Side-chain chemistry of a minibinder for the nitrite reductase small subunit

The site on the nitrite reductase (NADH) small subunit posed a problem of mixed chemistry. Its strands and loops placed aliphatic side chains, a proline and a tyrosine alongside an arginine, a lysine and exposed backbone. A binder covering such a surface has to displace water from the nonpolar parts while compensating any polar group it buries.

Target sequence: MVQAVSTPQQTAVQDWVDVCALADIFPNTGVCALVQDKQVAIYRVQIDDQDQVYALDNFDPFSQANVLSRGILGDRQGVLKVASPIYKQNFSLETGQCLDNDEVSVPTYAIQVVEGRVQVSIA

Starting binder, a helical protein of 93 residues: SMREKLERIAENFADIMADLLSQVPFGDPEFDRKMLKLMFLHWDIEDMIEEGADPNKIIEKIIEAAELLEYLNKKYGVGKDKYVQEVKDLLNQ

Predicted complex (target, then binder):
Amino acid sequence: MVQAVSTPQQTAVQDWVDVCALADIFPNTGVCALVQDKQVAIYRVQIDDQDQVYALDNFDPFSQANVLSRGILGDRQGVLKVASPIYKQNFSLETGQCLDNDEVSVPTYAIQVVEGRVQVSIA
Amino acid sequence: SMREKLERIAENFADIMADLLSQVPFGDPEFDRKMLKLMFLHWDIEDMIEEGADPNKIIEKIIEAAELLEYLNKKYGVGKDKYVQEVKDLLNQ
Repeated sequence: MVQAVSTPQQTAVQDWVDVCALADIFPNTGVCALVQDKQVAIYRVQIDDQDQVYALDNFDPFSQANVLSRGILGDRQGVLKVASPIYKQNFSLETGQCLDNDEVSVPTYAIQVVEGRVQVSIA
Repeated sequence: SMREKLERIAENFADIMADLLSQVPFGDPEFDRKMLKLMFLHWDIEDMIEEGADPNKIIEKIIEAAELLEYLNKKYGVGKDKYVQEVKDLLNQ
């Protein structure tokens, strides 16, 4: 297996990939984007007319399928989460931790909105 | 056992749903609406099996889910006919 060439720890440069306009994602839904060969689930959460964006890996380990972007957004006692569409396991949008099984999590990715554009960093 | 048969049918539903969800492009309102209904039917079936509900009520949900899944599978073309035979076997009891 080849390691990533650039694994910066606090460098001044973050490898941001431009994905889409924020407006391309309906509020309180998710879409899937291919970012440097990874399927990234991108969620737009709108609370009090303010948008928050989150990025998880699209692979659901319980169903063994790339479906997490199609899950149902919600919260559990203030923790924003997505319910997987197949078996409804819930994953924290912030951490990727499964709220229904302590031993399972999914990767998260850095994400930001700059001048109306959604950007994701895999590293 | 009946529980194991029902669980196998639900697993077959899950497999086909996963294929549809992973392969059908975003932005199809008919797909989104019908798949959401199928997701809730499937979750109800799973819950009813786990709770040991009346098998006849579970079968009623299975029939409804199977009709919807067959429609979606035919229209969007991911092709898995295995579940059809198992549902037919159950219905012919």

All structures and all changes in binding described here were predicted by computation, and none was checked by measurement.

In the starting model, the binder's first helix laid A14 against target Y87, A18 against target I86, and L21 against target V67, R70 and P85. In the following loop, F26 rested on target V31, C32 and R70. That arginine also formed hydrogen bonds with the binder backbone at L21 and V24, and a salt bridge with binder D32. From the second helix, L36, M39, F40 and W43 gathered around target I72, H42 met target I86 and Y87, and D47 paired with target K88. Substitutions below always refer to the binder, and each round began from the best design so far.

Round 1. L21H/F26H underperformed the starting design in silico by a wide margin. The leucine and phenylalanine had both flanked target R70, covering nonpolar residues nearby, but the variant could not be placed reliably on the target. Polar imidazole rings were probably poor replacements for these hydrocarbon side chains, although the pair left their separate costs unknown. Neither was kept.

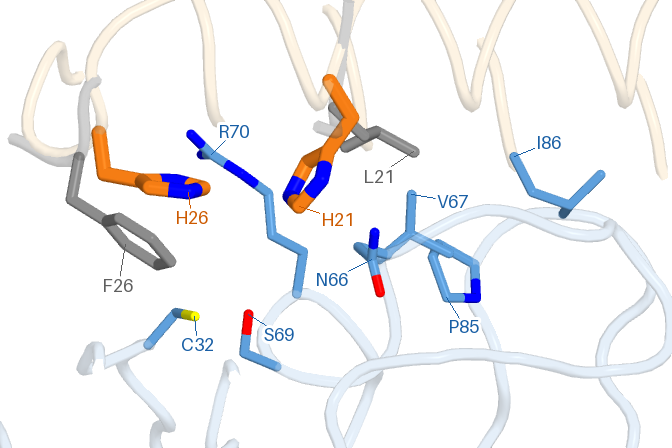
L21H/F26H is overlaid on the earlier design's pose, with old side chains in gray, new ones in orange, and target residues including C32, V67, R70 and P85 in blue. Dashes in these pictures mark polar contacts in a single prediction; only those that persist from model to model count as bonds in the text.

Round 2. D32Y/L36Q, in the second helix, was expected to reduce affinity sharply. D32 had formed a salt bridge with target R70, whereas the tyrosine lay against target T29. L36 had rested on target I72, which the glutamine only grazed. The lost charge pair, the thinner nonpolar contact or both could have been responsible, and the starting design stayed in place.

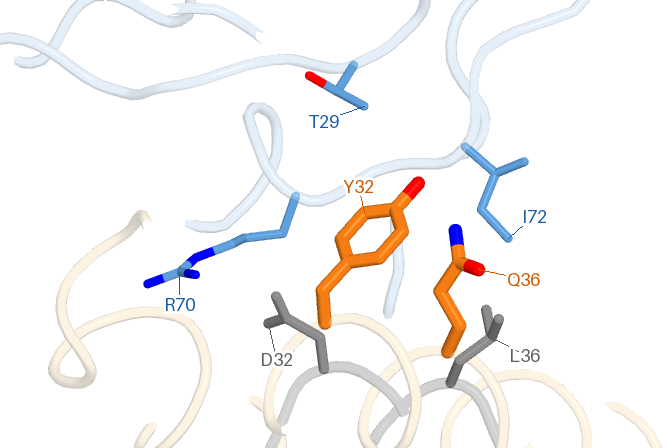
D32Y/L36Q is shown with target T29, R70 and I72.

Round 3. V87I performed about as well as the starting design in silico. This binder position, in the fourth helix, had no lasting contact with the target as either valine or isoleucine. The extra carbon was not carried forward.

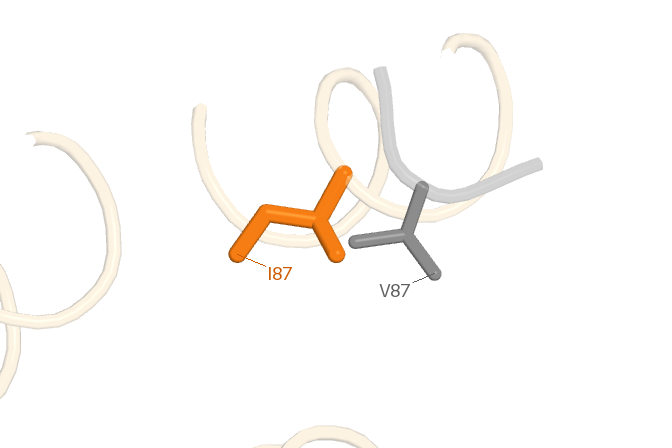
V87I is shown with no target residue near enough to draw.

Round 4. With A18L/W43E, the design underperformed heavily in silico and was set aside. The leucine in the first helix reached beyond target I86 to S63, V67 and Y87, and binder M17 also met I86. In the second helix, however, W43 had covered target I72, P85 and K88 while hydrogen bonding to the backbone of P85 and I86, and glutamate retained only the K88 contact. Binder A14 also left target Y87, and binder L36 and M39 left target I72. Losing the indole, which combines a broad face with a hydrogen bond donor, was the likelier cause, though crowding by the leucine could not be excluded.

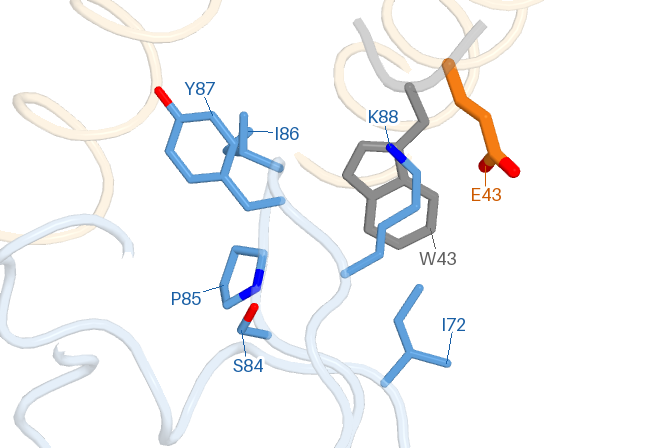
W43E is shown with target I72 and the stretch from S84 to K88.

Round 5. E46L outperformed the starting design in silico. The glutamate in the second helix had only brushed target Y87, while leucine settled against it, and binder H42 drew back from that ring. A nonpolar side chain plausibly suited the aromatic surface better than a carboxylate, which is costly to strip of water. This variant became the best design so far.

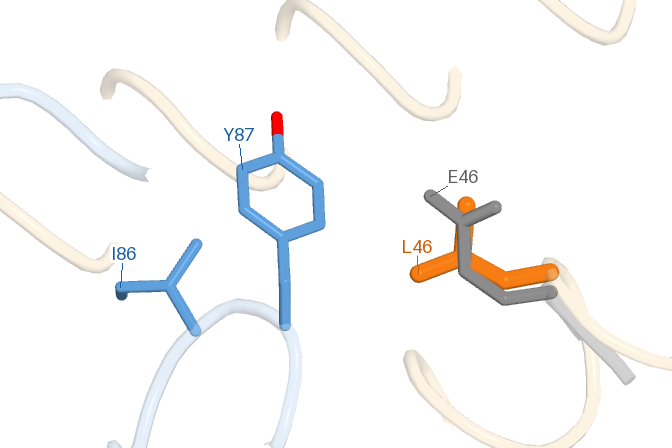
E46L is shown beside target I86 and Y87.

Round 6. L21F was expected to leave affinity essentially unchanged. Phenylalanine preserved the leucine's contacts with target V67, R70 and P85, along with the backbone hydrogen bond to R70, and additionally reached I86. The site apparently had room for a larger hydrocarbon without rewarding it, so leucine stayed.

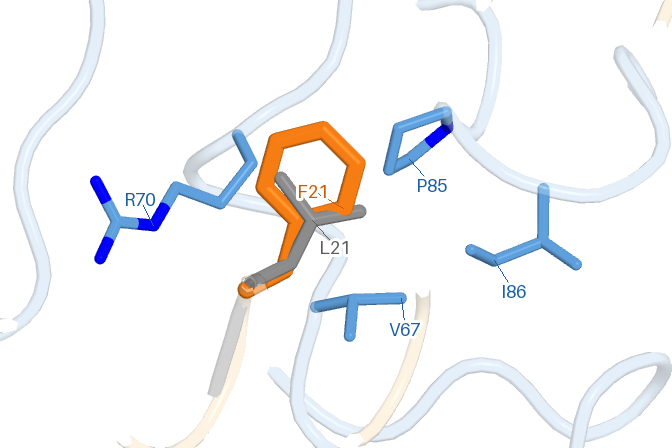
L21F is shown among target V67, R70, P85 and I86.

Round 7. M39I/H42F, both in the second helix, was expected to enhance affinity. Methionine had touched target I72 and P85, and isoleucine kept only P85. Phenylalanine sat firmly against target I86, where the histidine had by then made only glancing contact. Binder W43 gained target A83, while binder L36 lost target I72. Better nonpolar coverage of the target loop was a reasonable explanation, but neither substitution could be credited alone. Both were carried forward with E46L.

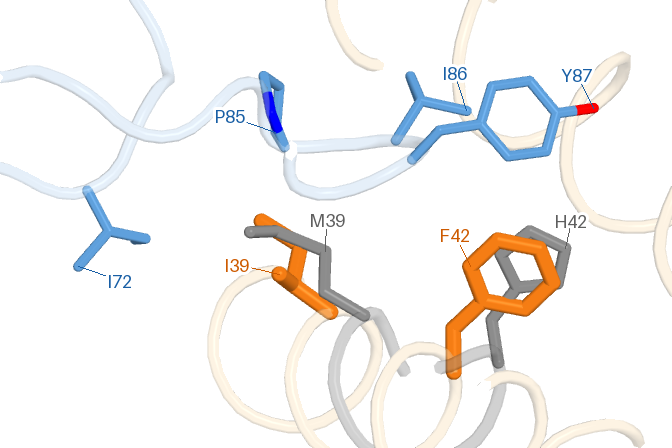
M39I/H42F is shown with target I72, P85, I86 and Y87.

Round 8. L21H, this time alone, greatly underperformed the best design so far in silico. Histidine touched the same target residues as leucine, V67, R70 and P85, and the backbone hydrogen bond to R70 survived, although binder W43 lost its bond to the target P85 backbone. Since phenylalanine had been tolerated, ring size was an unlikely cause. More probably, polar nitrogens were being buried without suitable partners.

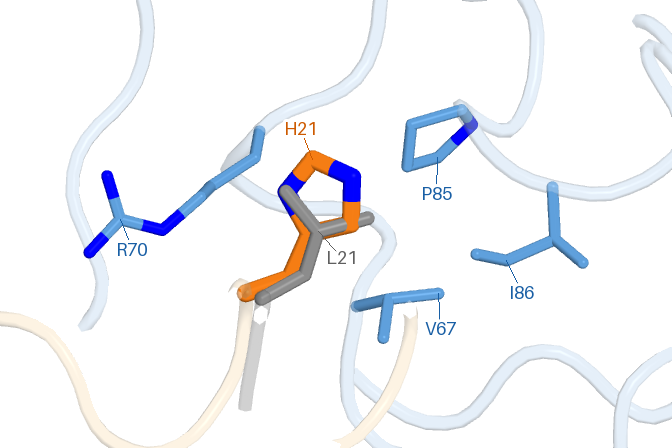
L21H is shown among target V67, R70, P85 and I86.

Round 9. A large reduction in affinity was expected from I39P. Proline still met target P85, as isoleucine had, but the surrounding contacts shifted. Binder W43 lost target A83 and its hydrogen bond to P85, and binder L46 left target Y87. New contacts from binder M17 and A18 to target I86, and binder M35 to target R70, did not compensate. Proline lacks the amide hydrogen that a helix uses, so it probably distorted the middle of the second helix. Isoleucine was retained.

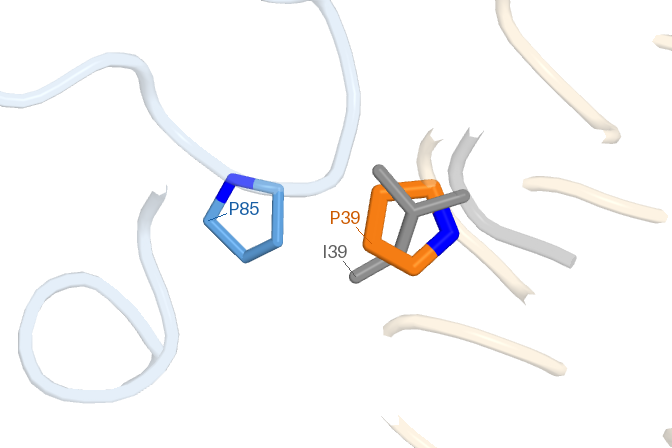
I39P is shown next to target P85.

Round 10. A14Y/P25E underperformed severely in silico and was dropped. A14 in the first helix had sat against target Y87, and P25 in the loop had skimmed target R70. No dependable bound arrangement emerged for the variant. Tyrosine may have been too bulky for the alanine's place, or removing proline may have loosened the loop.

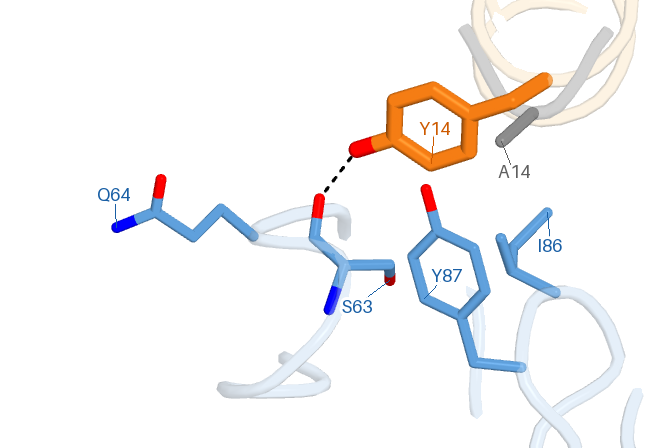
A14Y is shown with target S63, Q64, I86 and Y87.

Round 11. The loop pair P25Y/F26D was expected to reduce affinity. Position 25 remained at the fringe of target R70. Aspartate exchanged the phenylalanine's packing against target V31, C32 and R70 for a hydrogen bond to the C32 backbone and a salt bridge with R70, and binder M17 picked up target I86. The new polar bonds may not have repaid the loss of aromatic burial, though replacing the proline could also have contributed. The pair was not kept.

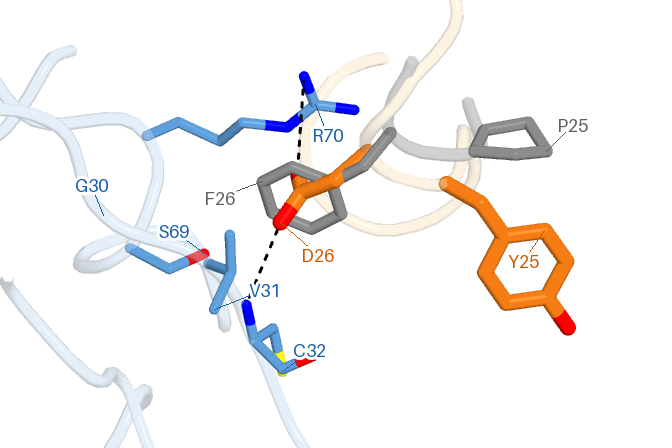
P25Y/F26D is shown with target G30, V31, C32, S69 and R70.

Round 12. V84I roughly matched the best design so far in silico. Neither side chain engaged the target steadily from this spot in the binder's fourth helix, which echoed round 3, and valine remained.

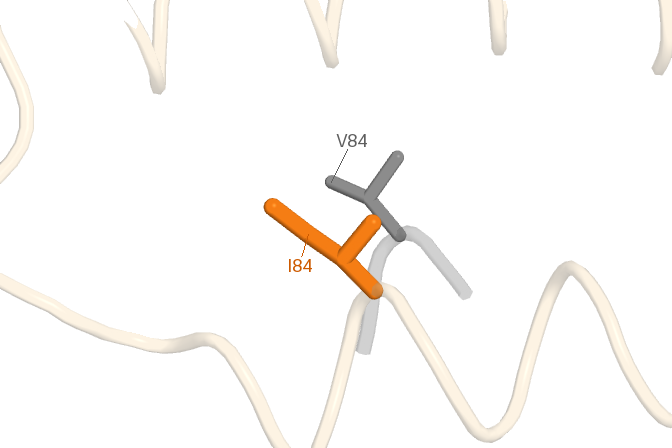
V84I is shown with no target residue within drawing range.

Round 13. L21R/L46Y was expected to reduce affinity drastically. The two leucines had covered target V67, R70 and P85 from the first helix and target Y87 from the second, and the variant gave no trustworthy complex. An arginine at 21 would have brought positive charge into a nonpolar spot beside target R70, a plausible penalty. The tyrosine's share could not be separated, and both leucines stayed.

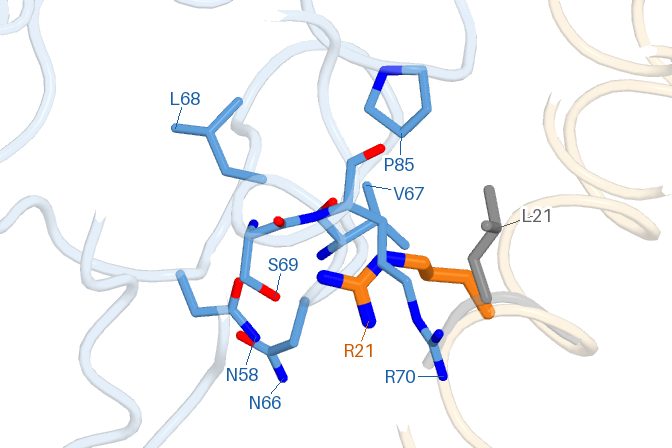
L21R is overlaid on the earlier design's pose, near target residues including V67, L68, R70 and P85.

Round 14. D19A outperformed the best design so far in silico and was carried forward. Neither aspartate nor alanine made persistent contact with the target from this first-helix position, so the contacts did not explain the gain. Alanine favors helices more than aspartate does, and it may have steadied the segment bearing L21.

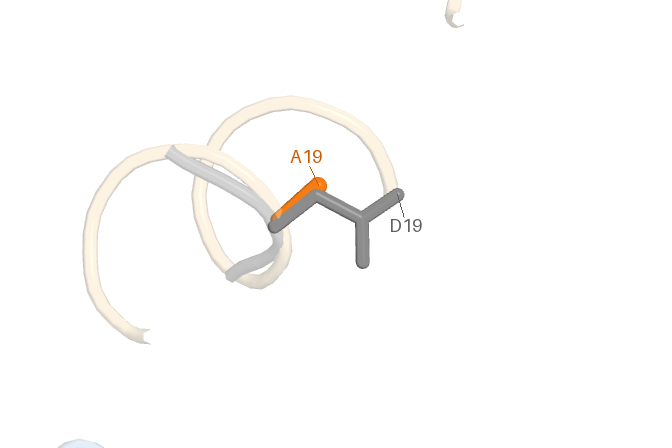
D19A is shown with no target residue close enough to include.

Round 15. In silico, L21Y underperformed by a large margin and was discarded. Tyrosine kept the contacts that leucine now made with target V67, R70, P85 and I86, including the backbone hydrogen bond. Binder I39 gained target I72, but the salt bridge from binder D32 to target R70 disappeared. Given the earlier tolerance of phenylalanine, the hydroxyl was the likely problem, perhaps because it was buried or disturbed the arginine.

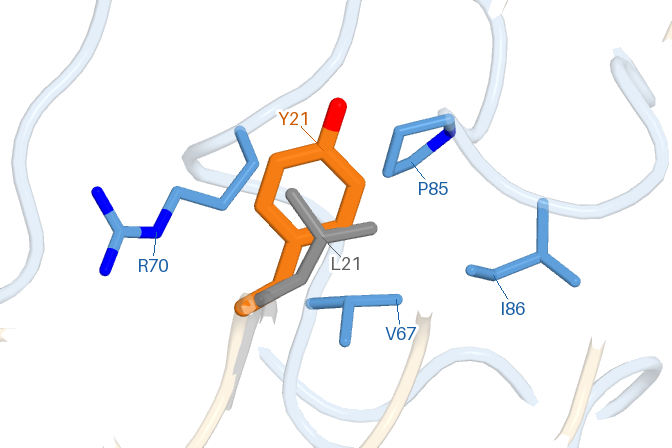
L21Y is shown among target V67, R70, P85 and I86.

Round 16. D47P brought no appreciable change in expected affinity. The aspartate's salt bridge with target K88 vanished, and proline made no stable contact in its place. That charge pair apparently contributed little, as is common when water competes for both partners. Proline may also have been easier to accommodate late in the second helix than at position 39. The substitution was not adopted.

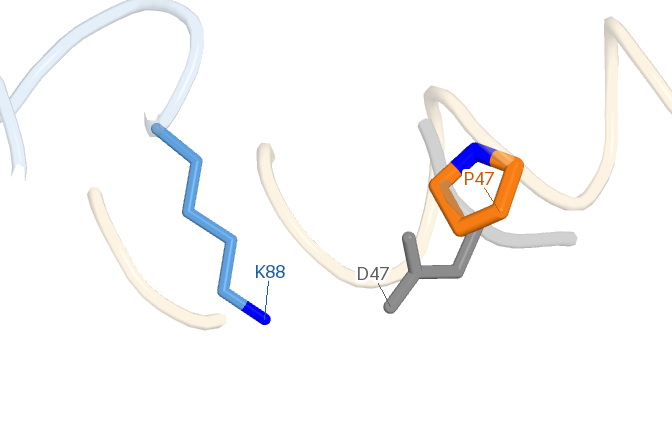
D47P is shown with target K88.

Round 17. I39V ran about level with the best design so far in silico. Valine rested on target P85 just as isoleucine had, suggesting that the smaller branched side chain sufficed at this point in the second helix. Isoleucine was kept.

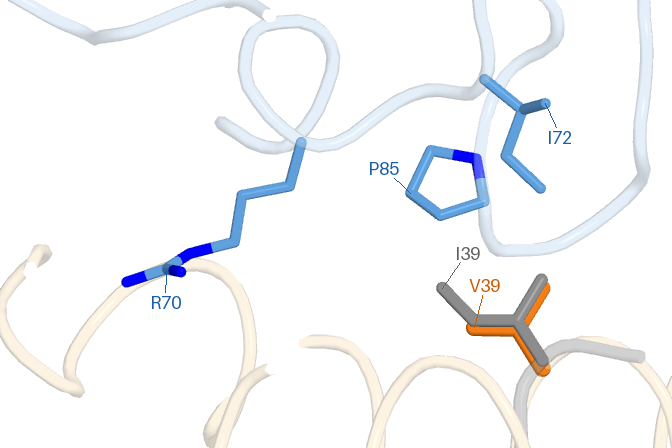
I39V is shown with target R70, I72 and P85.

The best design overall was the round 14 variant, carrying D19A/M39I/H42F/E46L. It far outperformed the start in silico, and its interface was predicted with confidence.

Final sequence: SMREKLERIAENFADIMAALLSQVPFGDPEFDRKMLKLIFLFWDILDMIEEGADPNKIIEKIIEAAELLEYLNKKYGVGKDKYVQEVKDLLNQ

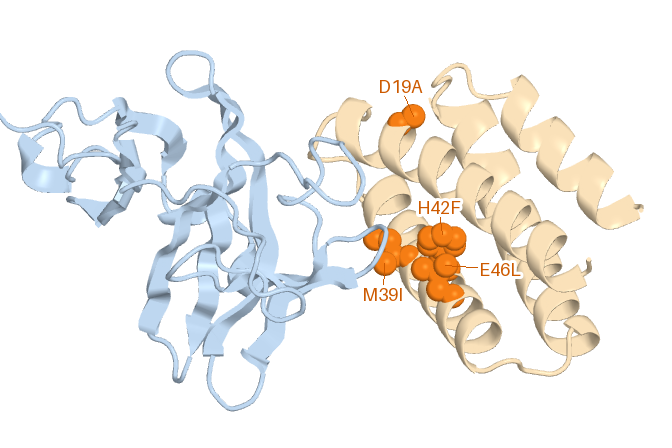
The final complex is shown with the target in pale blue, the binder in pale orange, and side chains that differ from the start as orange spheres.

The predictions favored a binder that surrounded target R70 and covered the target's P85 to Y87 loop with nonpolar side chains. Binder position 21 bridged these regions and needed a hydrocarbon, either leucine or phenylalanine. Around the arginine, the preferred design also had aromatic F26 and F31, acidic D32, and backbone hydrogen bonds from L21 and V24. Along the target loop, it had isoleucine at 39 (valine served about equally), phenylalanine at 42, leucine at 46 and a small alanine at 14. Binder W43 spanned target I72, A83, P85 and K88 and hydrogen bonded to the I86 backbone. Away from the interface, alanine was favored over aspartate at 19.

The predictions argued most directly against histidine or tyrosine at 21 and proline at 39. Evidence from paired substitutions also cautioned against charge at 21, 26 or 43, bulk at 14, and giving up D32, whereas the salt bridge from binder D47 appeared dispensable.